User: The target is an ACT domain-containing protein from the PVC group.

Target sequence: MGSTLFFLYEDRPGVIGAIGRLLADAHINIEDMRNPHDRETNRSLAILKVNQQVSTEVMERIRTEITARAAFYIKF

Starting nanobody, numbered sequentially along the chain: QVQLQESGGGLVQAGGSLRLSCAASGRTSSIIIMGWFRQAPGKEREFVATIIVGFGSTYYTDSVKGRFTISRDNAKNTVYLQMNSLKPDDTAVYYCAANSGDLGLLIGLNAVDYWGQGTQVTVSS

Folding the sequences together gives this model.
Amino acid sequence: MGSTLFFLYEDRPGVIGAIGRLLADAHINIEDMRNPHDRETNRSLAILKVNQQVSTEVMERIRTEITARAAFYIKF
Amino acid sequence: QVQLQESGGGLVQAGGSLRLSCAASGRTSSIIIMGWFRQAPGKEREFVATIIVGFGSTYYTDSVKGRFTISRDNAKNTVYLQMNSLKPDDTAVYYCAANSGDLGLLIGLNAVDYWGQGTQVTVSS
């Protein structure tokens, strides 16, 4: 039923906030979130577990807003 | 360009183990995600496991959790899938997959940049 969303991005302030706002606008609740950082590349990965499928439109909107290097999901 | 070469497939009895390898060559420094998919006869290709390069985070489809382990050898640009407690339902062609940051766009709404040729895994009763 749920999905895990992944966004790889150049680390900078405001990215997690933007992801959260866009998911909230789509009425999607975040059940769990992790945000590891890679110091060598200065990139971060946002890993979000949500309790519903996320549309391609919402994924693309988030990717574009945060200028993600990669955006994908794994559904269960 | 990235080339992926799988190895390690074969025939094994139920309850047995196999270790698949996927060696990446070419422009490997741009790879950000590696993983495994599988396709059973008459079924669509399905996600099995993924590892995020640099972060080490791993994710698995539910049916293989606790039995399969994905890992990566950074020095060799090689990803492994350790498959334990194999079941007949695990019978499939297993494909290595990789996504590159060089493409810079939406990746992984089930889109994969590079595929290997596949290696057959057959689990007998």

All structures and effects on binding here are computational predictions, not measurements.

Is Ile32→Leu/Gly108→Pro/Leu109→Phe in the binder deleterious to binding?

Expert: No, it is predicted to be neutral. Leu32 in CDR1 sits more firmly against the target's Leu8. In CDR3, where Gly108 and Leu109 only graze the target's Tyr73, Pro108 rests on that ring and Phe109 reaches Ile74. The closer contacts bring no net gain, so the starting design remains the parent sequence on which substitutions are made.

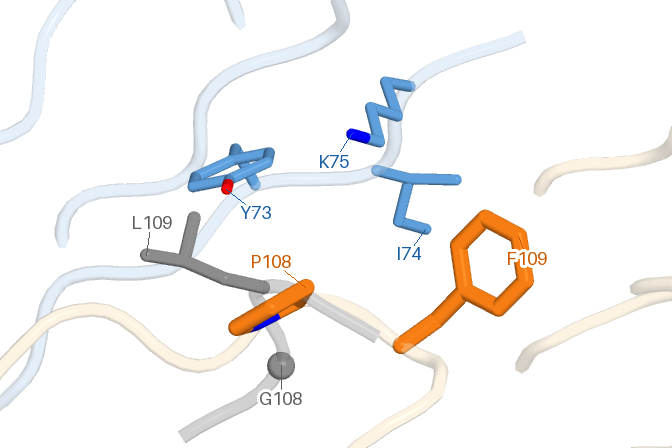
Gly108→Pro and Leu109→Phe near the target's Tyr73, Ile74 and Lys75, with old side chains gray, new ones orange and target residues blue. Here and below, any dashes link polar atoms that lie close in one sampled model; some don't hold up in repeat predictions, and the text doesn't count them.

User: Evaluate the effect of Tyr59→His on affinity.

Expert: No discernible effect is predicted. Tyr59 in CDR2 covers the target's Phe6, Ile47 and Ile74, while the smaller, more polar histidine meets Phe76 instead. The binder's Leu109 also gains a backbone hydrogen bond with the target's Tyr73, which may offset the loss. The parent sequence keeps tyrosine.

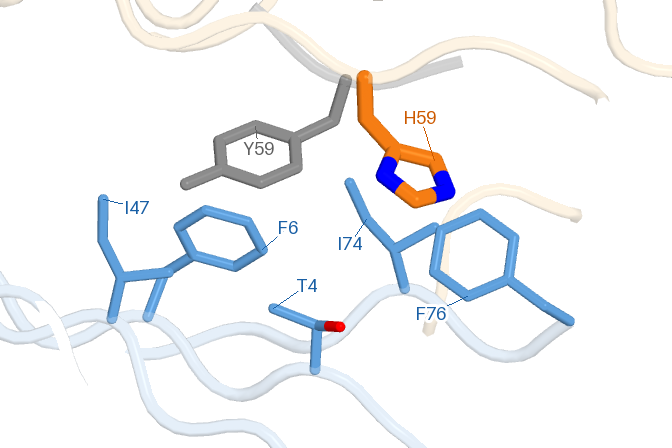
Tyr59→His with the target's Phe6, Ile47, Ile74 and Phe76.

User: Imagine a binder differing from the parent sequence only by Leu106→Ser. How would its affinity compare?

Expert: Predicted affinity is comparable, and leucine stays. Leu106 in CDR3 leans on the target's Ala71, whereas serine just brushes Ala71 and Arg63. In this pose, the hydrophobic contact seems to contribute little.

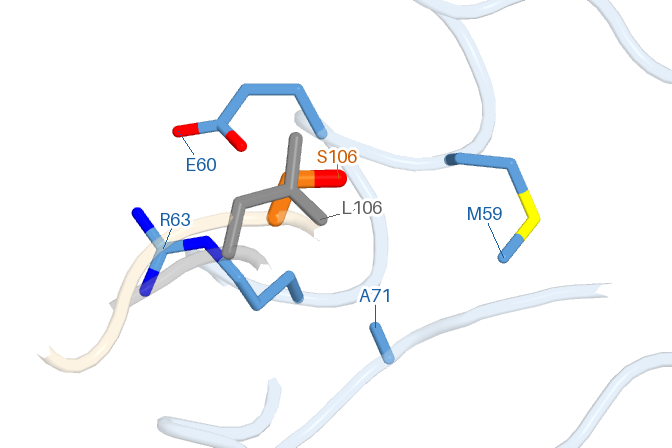
Leu106→Ser with the target's Met59, Glu60, Arg63 and Ala71.

User: Does Leu109→Met weaken the interaction?

Expert: No, the modelled interaction is essentially unaffected. Leu109 only skims the target's Tyr73, and the flexible methionine finds no lasting contact, so there is little to lose. The parent sequence is unchanged.

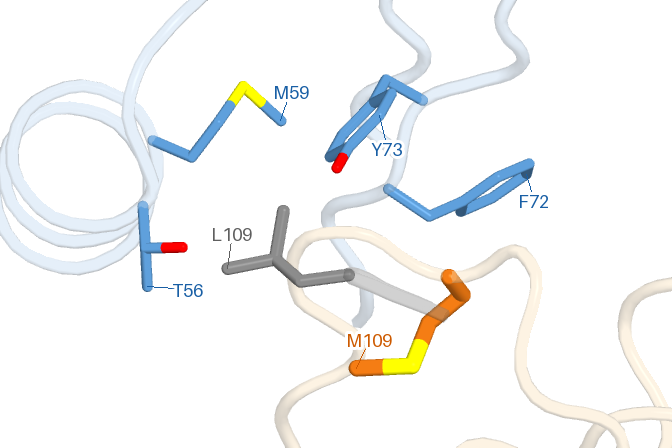
Leu109→Met with the target's Thr56, Met59, Phe72 and Tyr73.

User: Briefly: Leu105→Asp and binding?

Expert: It greatly improves predicted binding. Leu105 in CDR3 makes only glancing contact with the target's Arg63. With aspartate, the pose shifts and this residue lies against the target's Tyr73. The binder's Gly104 and Leu106 gain backbone hydrogen bonds with Tyr73, and Leu106 reaches Ile74. The benefit probably comes from CDR3 pairing with the target's strand, backbone to backbone, as in a β-sheet. This becomes the parent sequence.

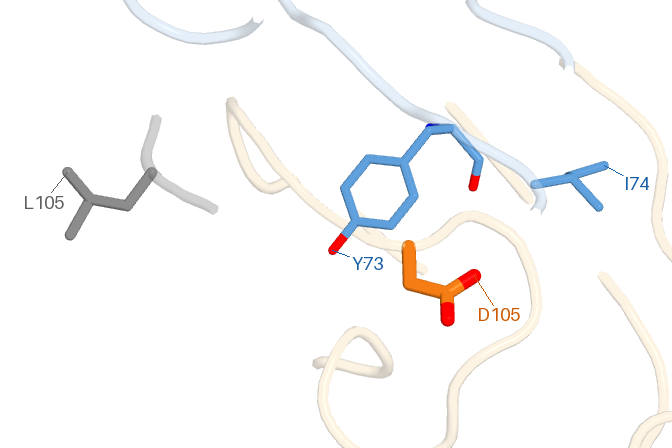
Leu105→Asp by the target's Tyr73 and Ile74, with the old binder laid onto the new pose.

User: What does Leu103→Pro do to affinity?

Expert: It sharply lowers predicted affinity and is not kept. Leu103 in CDR3 bridges the target's helical Met59 and Ala71 on the strand, while proline touches Arg63 instead. Losing that hydrophobic bridge probably matters, and proline's rigid ring may also distort the loop.

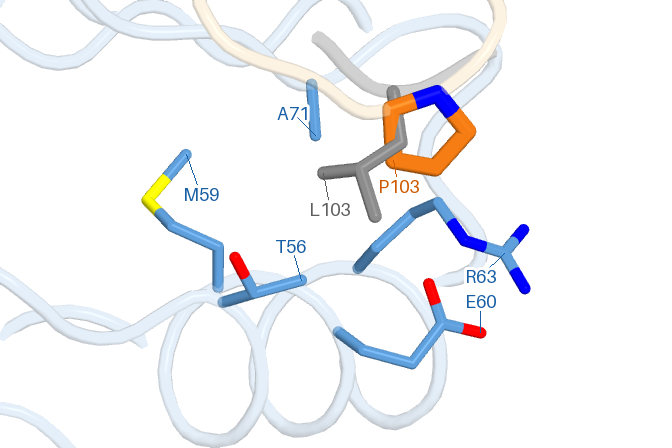
Leu103→Pro with the target's Met59, Arg63 and Ala71.

User: Is Ser30→Ile/Gly104→Asn/Asp105→Ser deleterious to binding?

Expert: Yes, it is predicted to be strongly deleterious, and no reliable binding arrangement emerges. In the parent sequence, which stays, Ser30 in CDR1 has a backbone-mediated hydrogen bond to the target's Arg69. Gly104 pairs with the backbone of the target's Ala71 and Tyr73, and Asp105 rests on Tyr73. A side chain at 104 might obstruct the pairing, but no single substitution can be blamed.

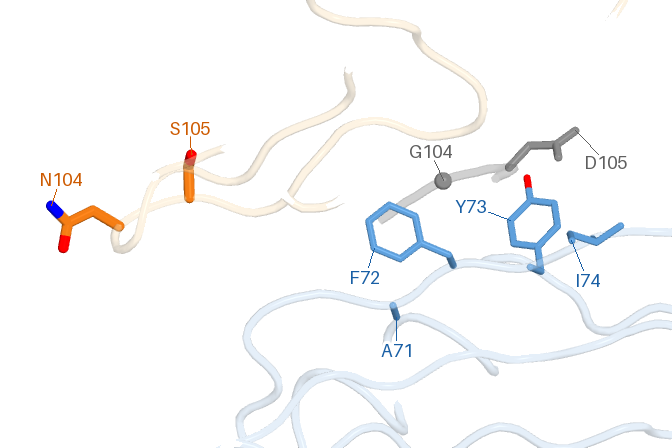
Gly104→Asn and Asp105→Ser, laid onto the earlier pose, along the target's Ala71 to Ile74.

User: Evaluate the effect of Ile52→Lys/Tyr59→Phe/Gly104→Phe on affinity.

Expert: Predicted affinity decreases steeply, with no dependable placement of the binder. Ile52 in CDR2 normally contacts the target's Phe6 and Leu45, and Tyr59 covers Phe6 and Ile74. Lysine would bring a charge into this hydrophobic patch, and phenylalanine at 104 could crowd the backbone pairing. Either seems more disruptive than losing Tyr59's hydroxyl, though the effects cannot be separated. None is carried forward.

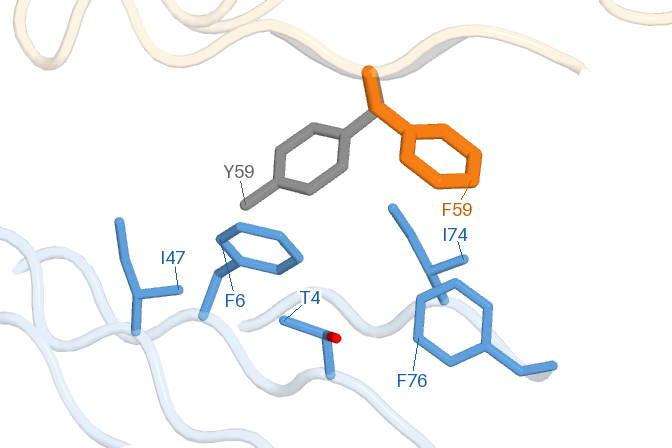
Tyr59→Phe, laid onto the earlier pose, with the target's Phe6, Ile47 and Ile74.

User: How would a version differing only by Gly54→Lys compare with the parent sequence?

Expert: Its predicted affinity is lower. Gly54 in CDR2 lightly touches the target's Asp38, and lysine forms a salt bridge with Glu40. That new contact does not explain the drop. Perhaps the loop needs glycine's backbone freedom more than it needs a charge pair. Glycine stays.

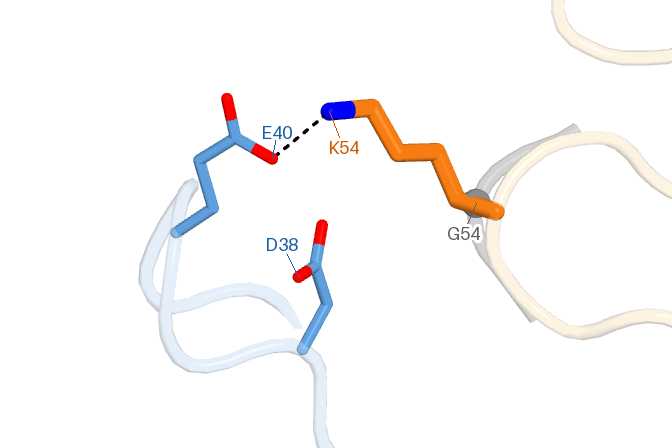
Gly54→Lys with the target's Asp38 and Glu40.

User: Does Phe55→Leu/Leu103→Phe/Ile107→Leu weaken the interaction?

Expert: Yes, it greatly weakens the modelled interaction. Phe55 in CDR2 spans the target's Leu8, Ser44, Leu45 and the loop from Pro36 to Asp38, and the smaller leucine loses Leu8 and Ser44. Phe103 adds the target's Thr56, Glu60 and Tyr73 to Met59 and Ala71, while Leu107 keeps the contact with Ile74. The binder's Tyr59 also leaves the target's Phe6. Poorer CDR2 coverage is a plausible cause, though no substitution is isolated. The parent sequence stands.

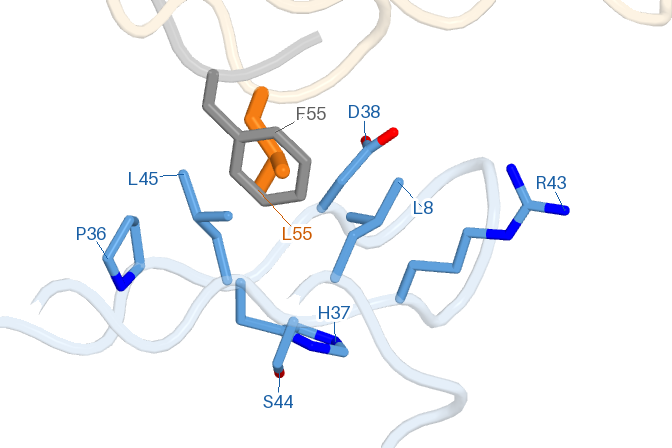
Phe55→Leu with the target's Leu8, Pro36, His37, Asp38, Ser44 and Leu45.

User: Briefly: Leu106→Ile and binding?

Expert: It improves predicted binding and joins the parent sequence. Since the pose shift, Leu106 contacts the target's Phe6, Phe72 and Ile74 and pairs with Tyr73's backbone. Isoleucine keeps all of this except Phe6, and the binder's Asp105 gains a hydrogen bond to the backbone of the target's Lys75. β-branched residues favor extended backbones, so isoleucine may steady the pairing.

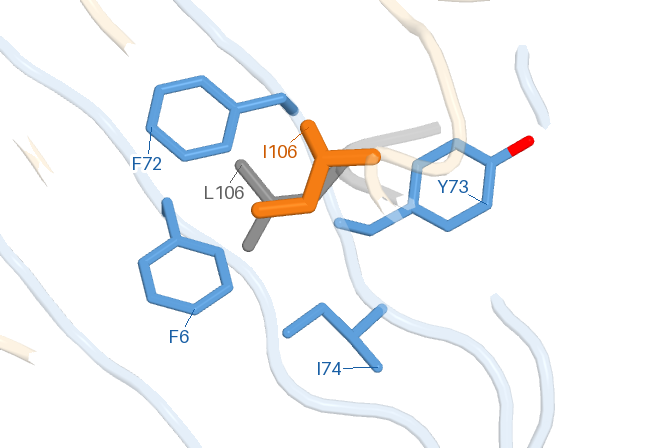
Leu106→Ile with the target's Phe6, Phe72, Tyr73 and Ile74.

User: What does Gly101→Leu/Gly104→Leu/Asp105→Leu do to affinity?

Expert: It lowers predicted affinity drastically and is not adopted. Gly101 and Gly104 in CDR3 lose their backbone hydrogen bonds to the target's Ala71 and Tyr73, respectively, and residue 105 leaves Tyr73 and Lys75. The new leucines make faint contact at most. In the shifted pose, the binder's Phe47 and Tyr59 reach the target's Phe76, but Ile32 loses Ala70, Leu103 loses Met59, and Asp102 loses its salt bridge to Arg63. Together, the bulky side chains appear to unseat CDR3.

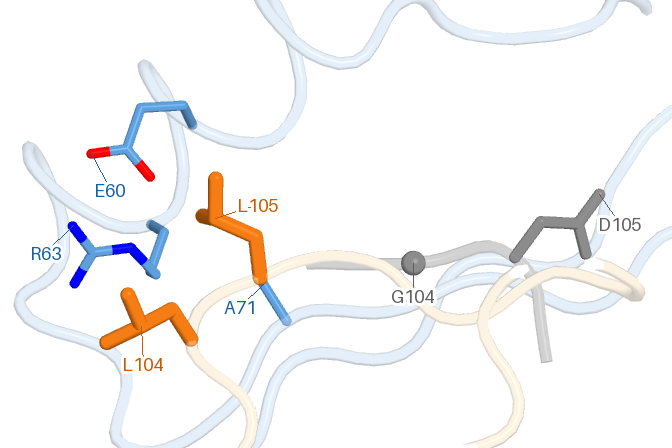
Gly104→Leu and Asp105→Leu near the target's Glu60, Arg63 and Ala71, with the old binder laid onto the new pose.

User: With Ile106 in place, is Leu103→Pro deleterious to binding?

Expert: Yes, severely so in the prediction, which yields no trustworthy pose. Here Leu103 lies against the target's Met59, Glu60 and Arg63 and forms a backbone hydrogen bond with Ala71. Proline lacks both leucine's reach and a backbone NH, so it probably suits neither role. Leucine stays.

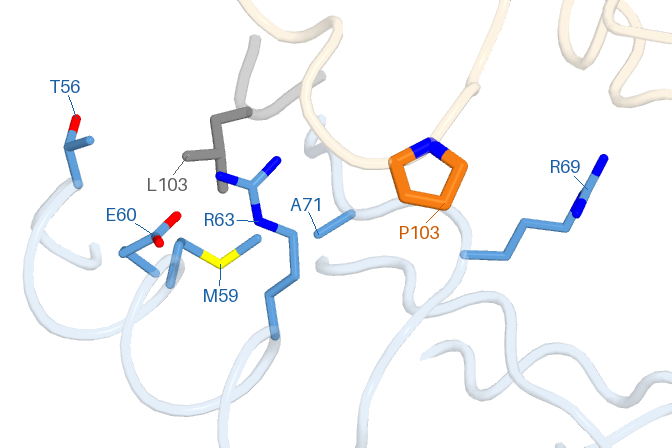
Leu103→Pro, laid onto the earlier pose, with the target's Met59, Glu60, Arg63 and Ala71.

User: Evaluate the effect of Ser57→Val/Ser100→Leu/Ile107→Thr on affinity.

Expert: Predicted affinity increases, making this the parent sequence. Ser57 in CDR2 only grazes the target's Leu45 and Ile47, whereas valine settles against Ile47, a good hydrophobic match. In CDR3, residue 100 trades a faint contact with the target's Ala70 for one with Arg69, and Thr107 retains Ile74.

Elsewhere, the binder's Ile32 gains the target's Arg69, and Leu103 exchanges Arg63 for Thr56 and Tyr73. Asp102's salt bridge to Arg63 and Asp105's hydrogen bond to Lys75 disappear, so neither seems essential. The credit belongs to the substitutions as a group.

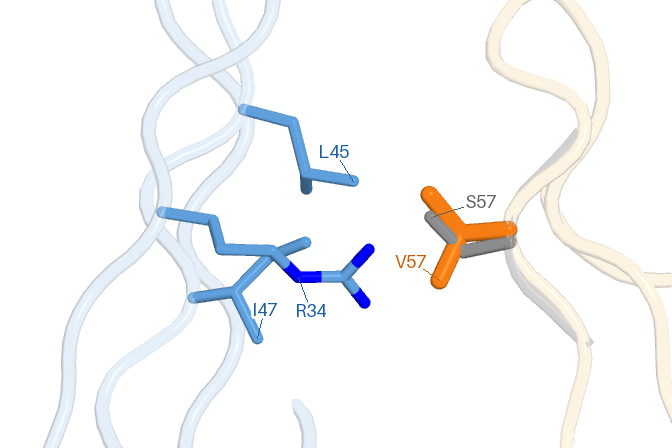
Ser57→Val with the target's Arg34, Leu45 and Ile47.

User: Imagine the parent sequence with only Asp105→Ala. How would its affinity compare?

Expert: It is expected to be lower, so aspartate stays. Alanine still touches the target's Tyr73, and the binder's Leu100 gains a backbone-mediated hydrogen bond to Arg69. However, Leu103 loses the target's Thr56 and its backbone bond with Ala71. Aspartate may therefore help position the neighboring residues.

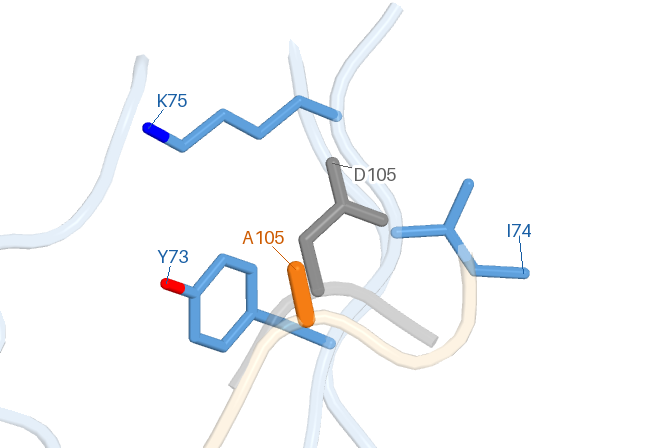
Asp105→Ala with the target's Tyr73, Ile74 and Lys75.

User: Does Asp105→Leu alone weaken the interaction?

Expert: Yes, the predicted interaction is far weaker, and the parent sequence stands. Residue 105 leaves the target's Tyr73 for Thr56, Met59 and Ala71, the surface that the binder's Leu103 uses. Leu103 loses Thr56, Tyr73 and its backbone bond with Ala71. A large hydrophobic side chain here seems to compete for that patch and pull the loop out of alignment.

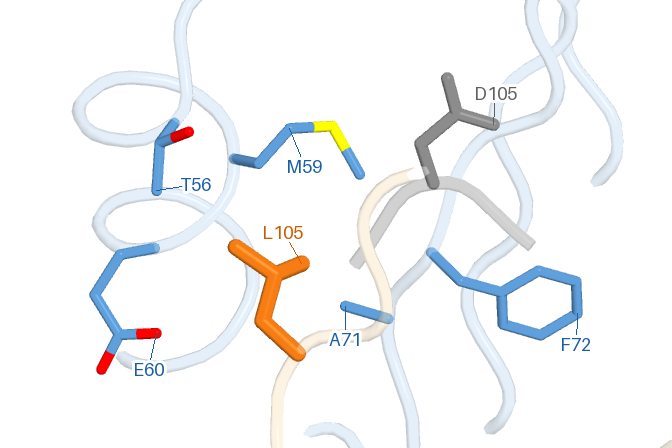
Asp105→Leu near the target's Thr56, Met59 and Ala71, with the old binder laid onto the new pose.

User: Briefly: Ile32→Pro and binding?

Expert: No clear effect is predicted, and isoleucine stays. Ile32 touches the target's Leu8, Arg69, Ala70 and Phe72, while proline keeps only Ala70. The binder's Leu103 swaps the target's Tyr73 for Arg63, and Asp102 regains its salt bridge to Arg63. These changes may compensate, or position 32 may simply be tolerant.

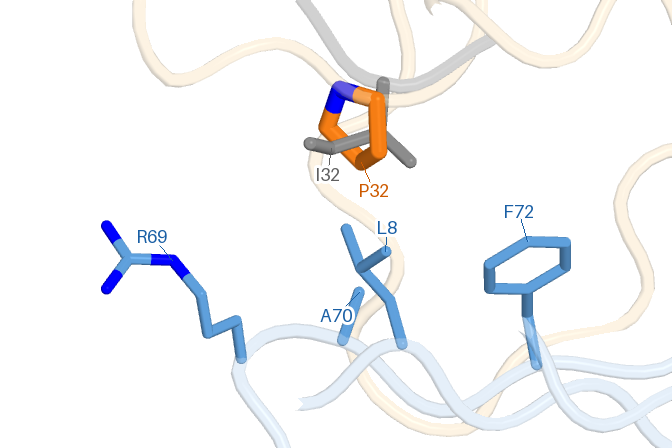
Ile32→Pro with the target's Leu8, Arg69, Ala70 and Phe72.

User: Which design is best overall?

Expert: It is the one carrying Ser57→Val/Ser100→Leu/Leu105→Asp/Leu106→Ile/Ile107→Thr. It is predicted to bind far better than the starting nanobody, with a confidently modelled interface.

Final sequence: QVQLQESGGGLVQAGGSLRLSCAASGRTSSIIIMGWFRQAPGKEREFVATIIVGFGVTYYTDSVKGRFTISRDNAKNTVYLQMNSLKPDDTAVYYCAANLGDLGDITGLNAVDYWGQGTQVTVSS

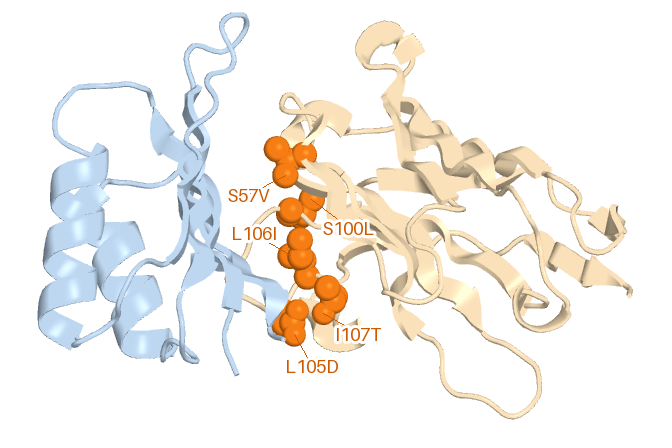
The final complex, with the target pale blue, the binder pale orange and side chains that differ from the start as orange spheres.

User: What does this target want from a binder?

Expert: The predictions favor a CDR3 that pairs with the target's strand, with Gly101 and Leu103 bonding to Ala71's backbone, and Gly104 and Ile106 to Tyr73's. Leucine at 103 also covers the target's helix at Thr56 and Met59. Aspartate does better at 105 than alanine or leucine, and β-branched Ile106 suits the target's Phe72 and Ile74, with Thr107 alongside.

They also favor hydrophobic cover of the target's sheet. The binder's Ile33 meets Phe72, Ile52 meets Phe6, Leu45 and Phe72, and Val57 meets Ile47. Its aromatic Phe55 reaches from Leu8 and Leu45 to the loop at Pro36, while Tyr59 lies over Phe6 and Ile74. Position 32 looks tolerant, as do 59, 108 and 109 in the starting pose.

The predictions argue against proline at 103, leucine at 105 and lysine at 54. Larger residues at 101 or 104, a charge at 52 and a smaller side chain at 55 also look risky, though each appears only alongside other substitutions. Extra contacts alone do not ensure better predicted binding, especially if they disturb CDR3's backbone pairing.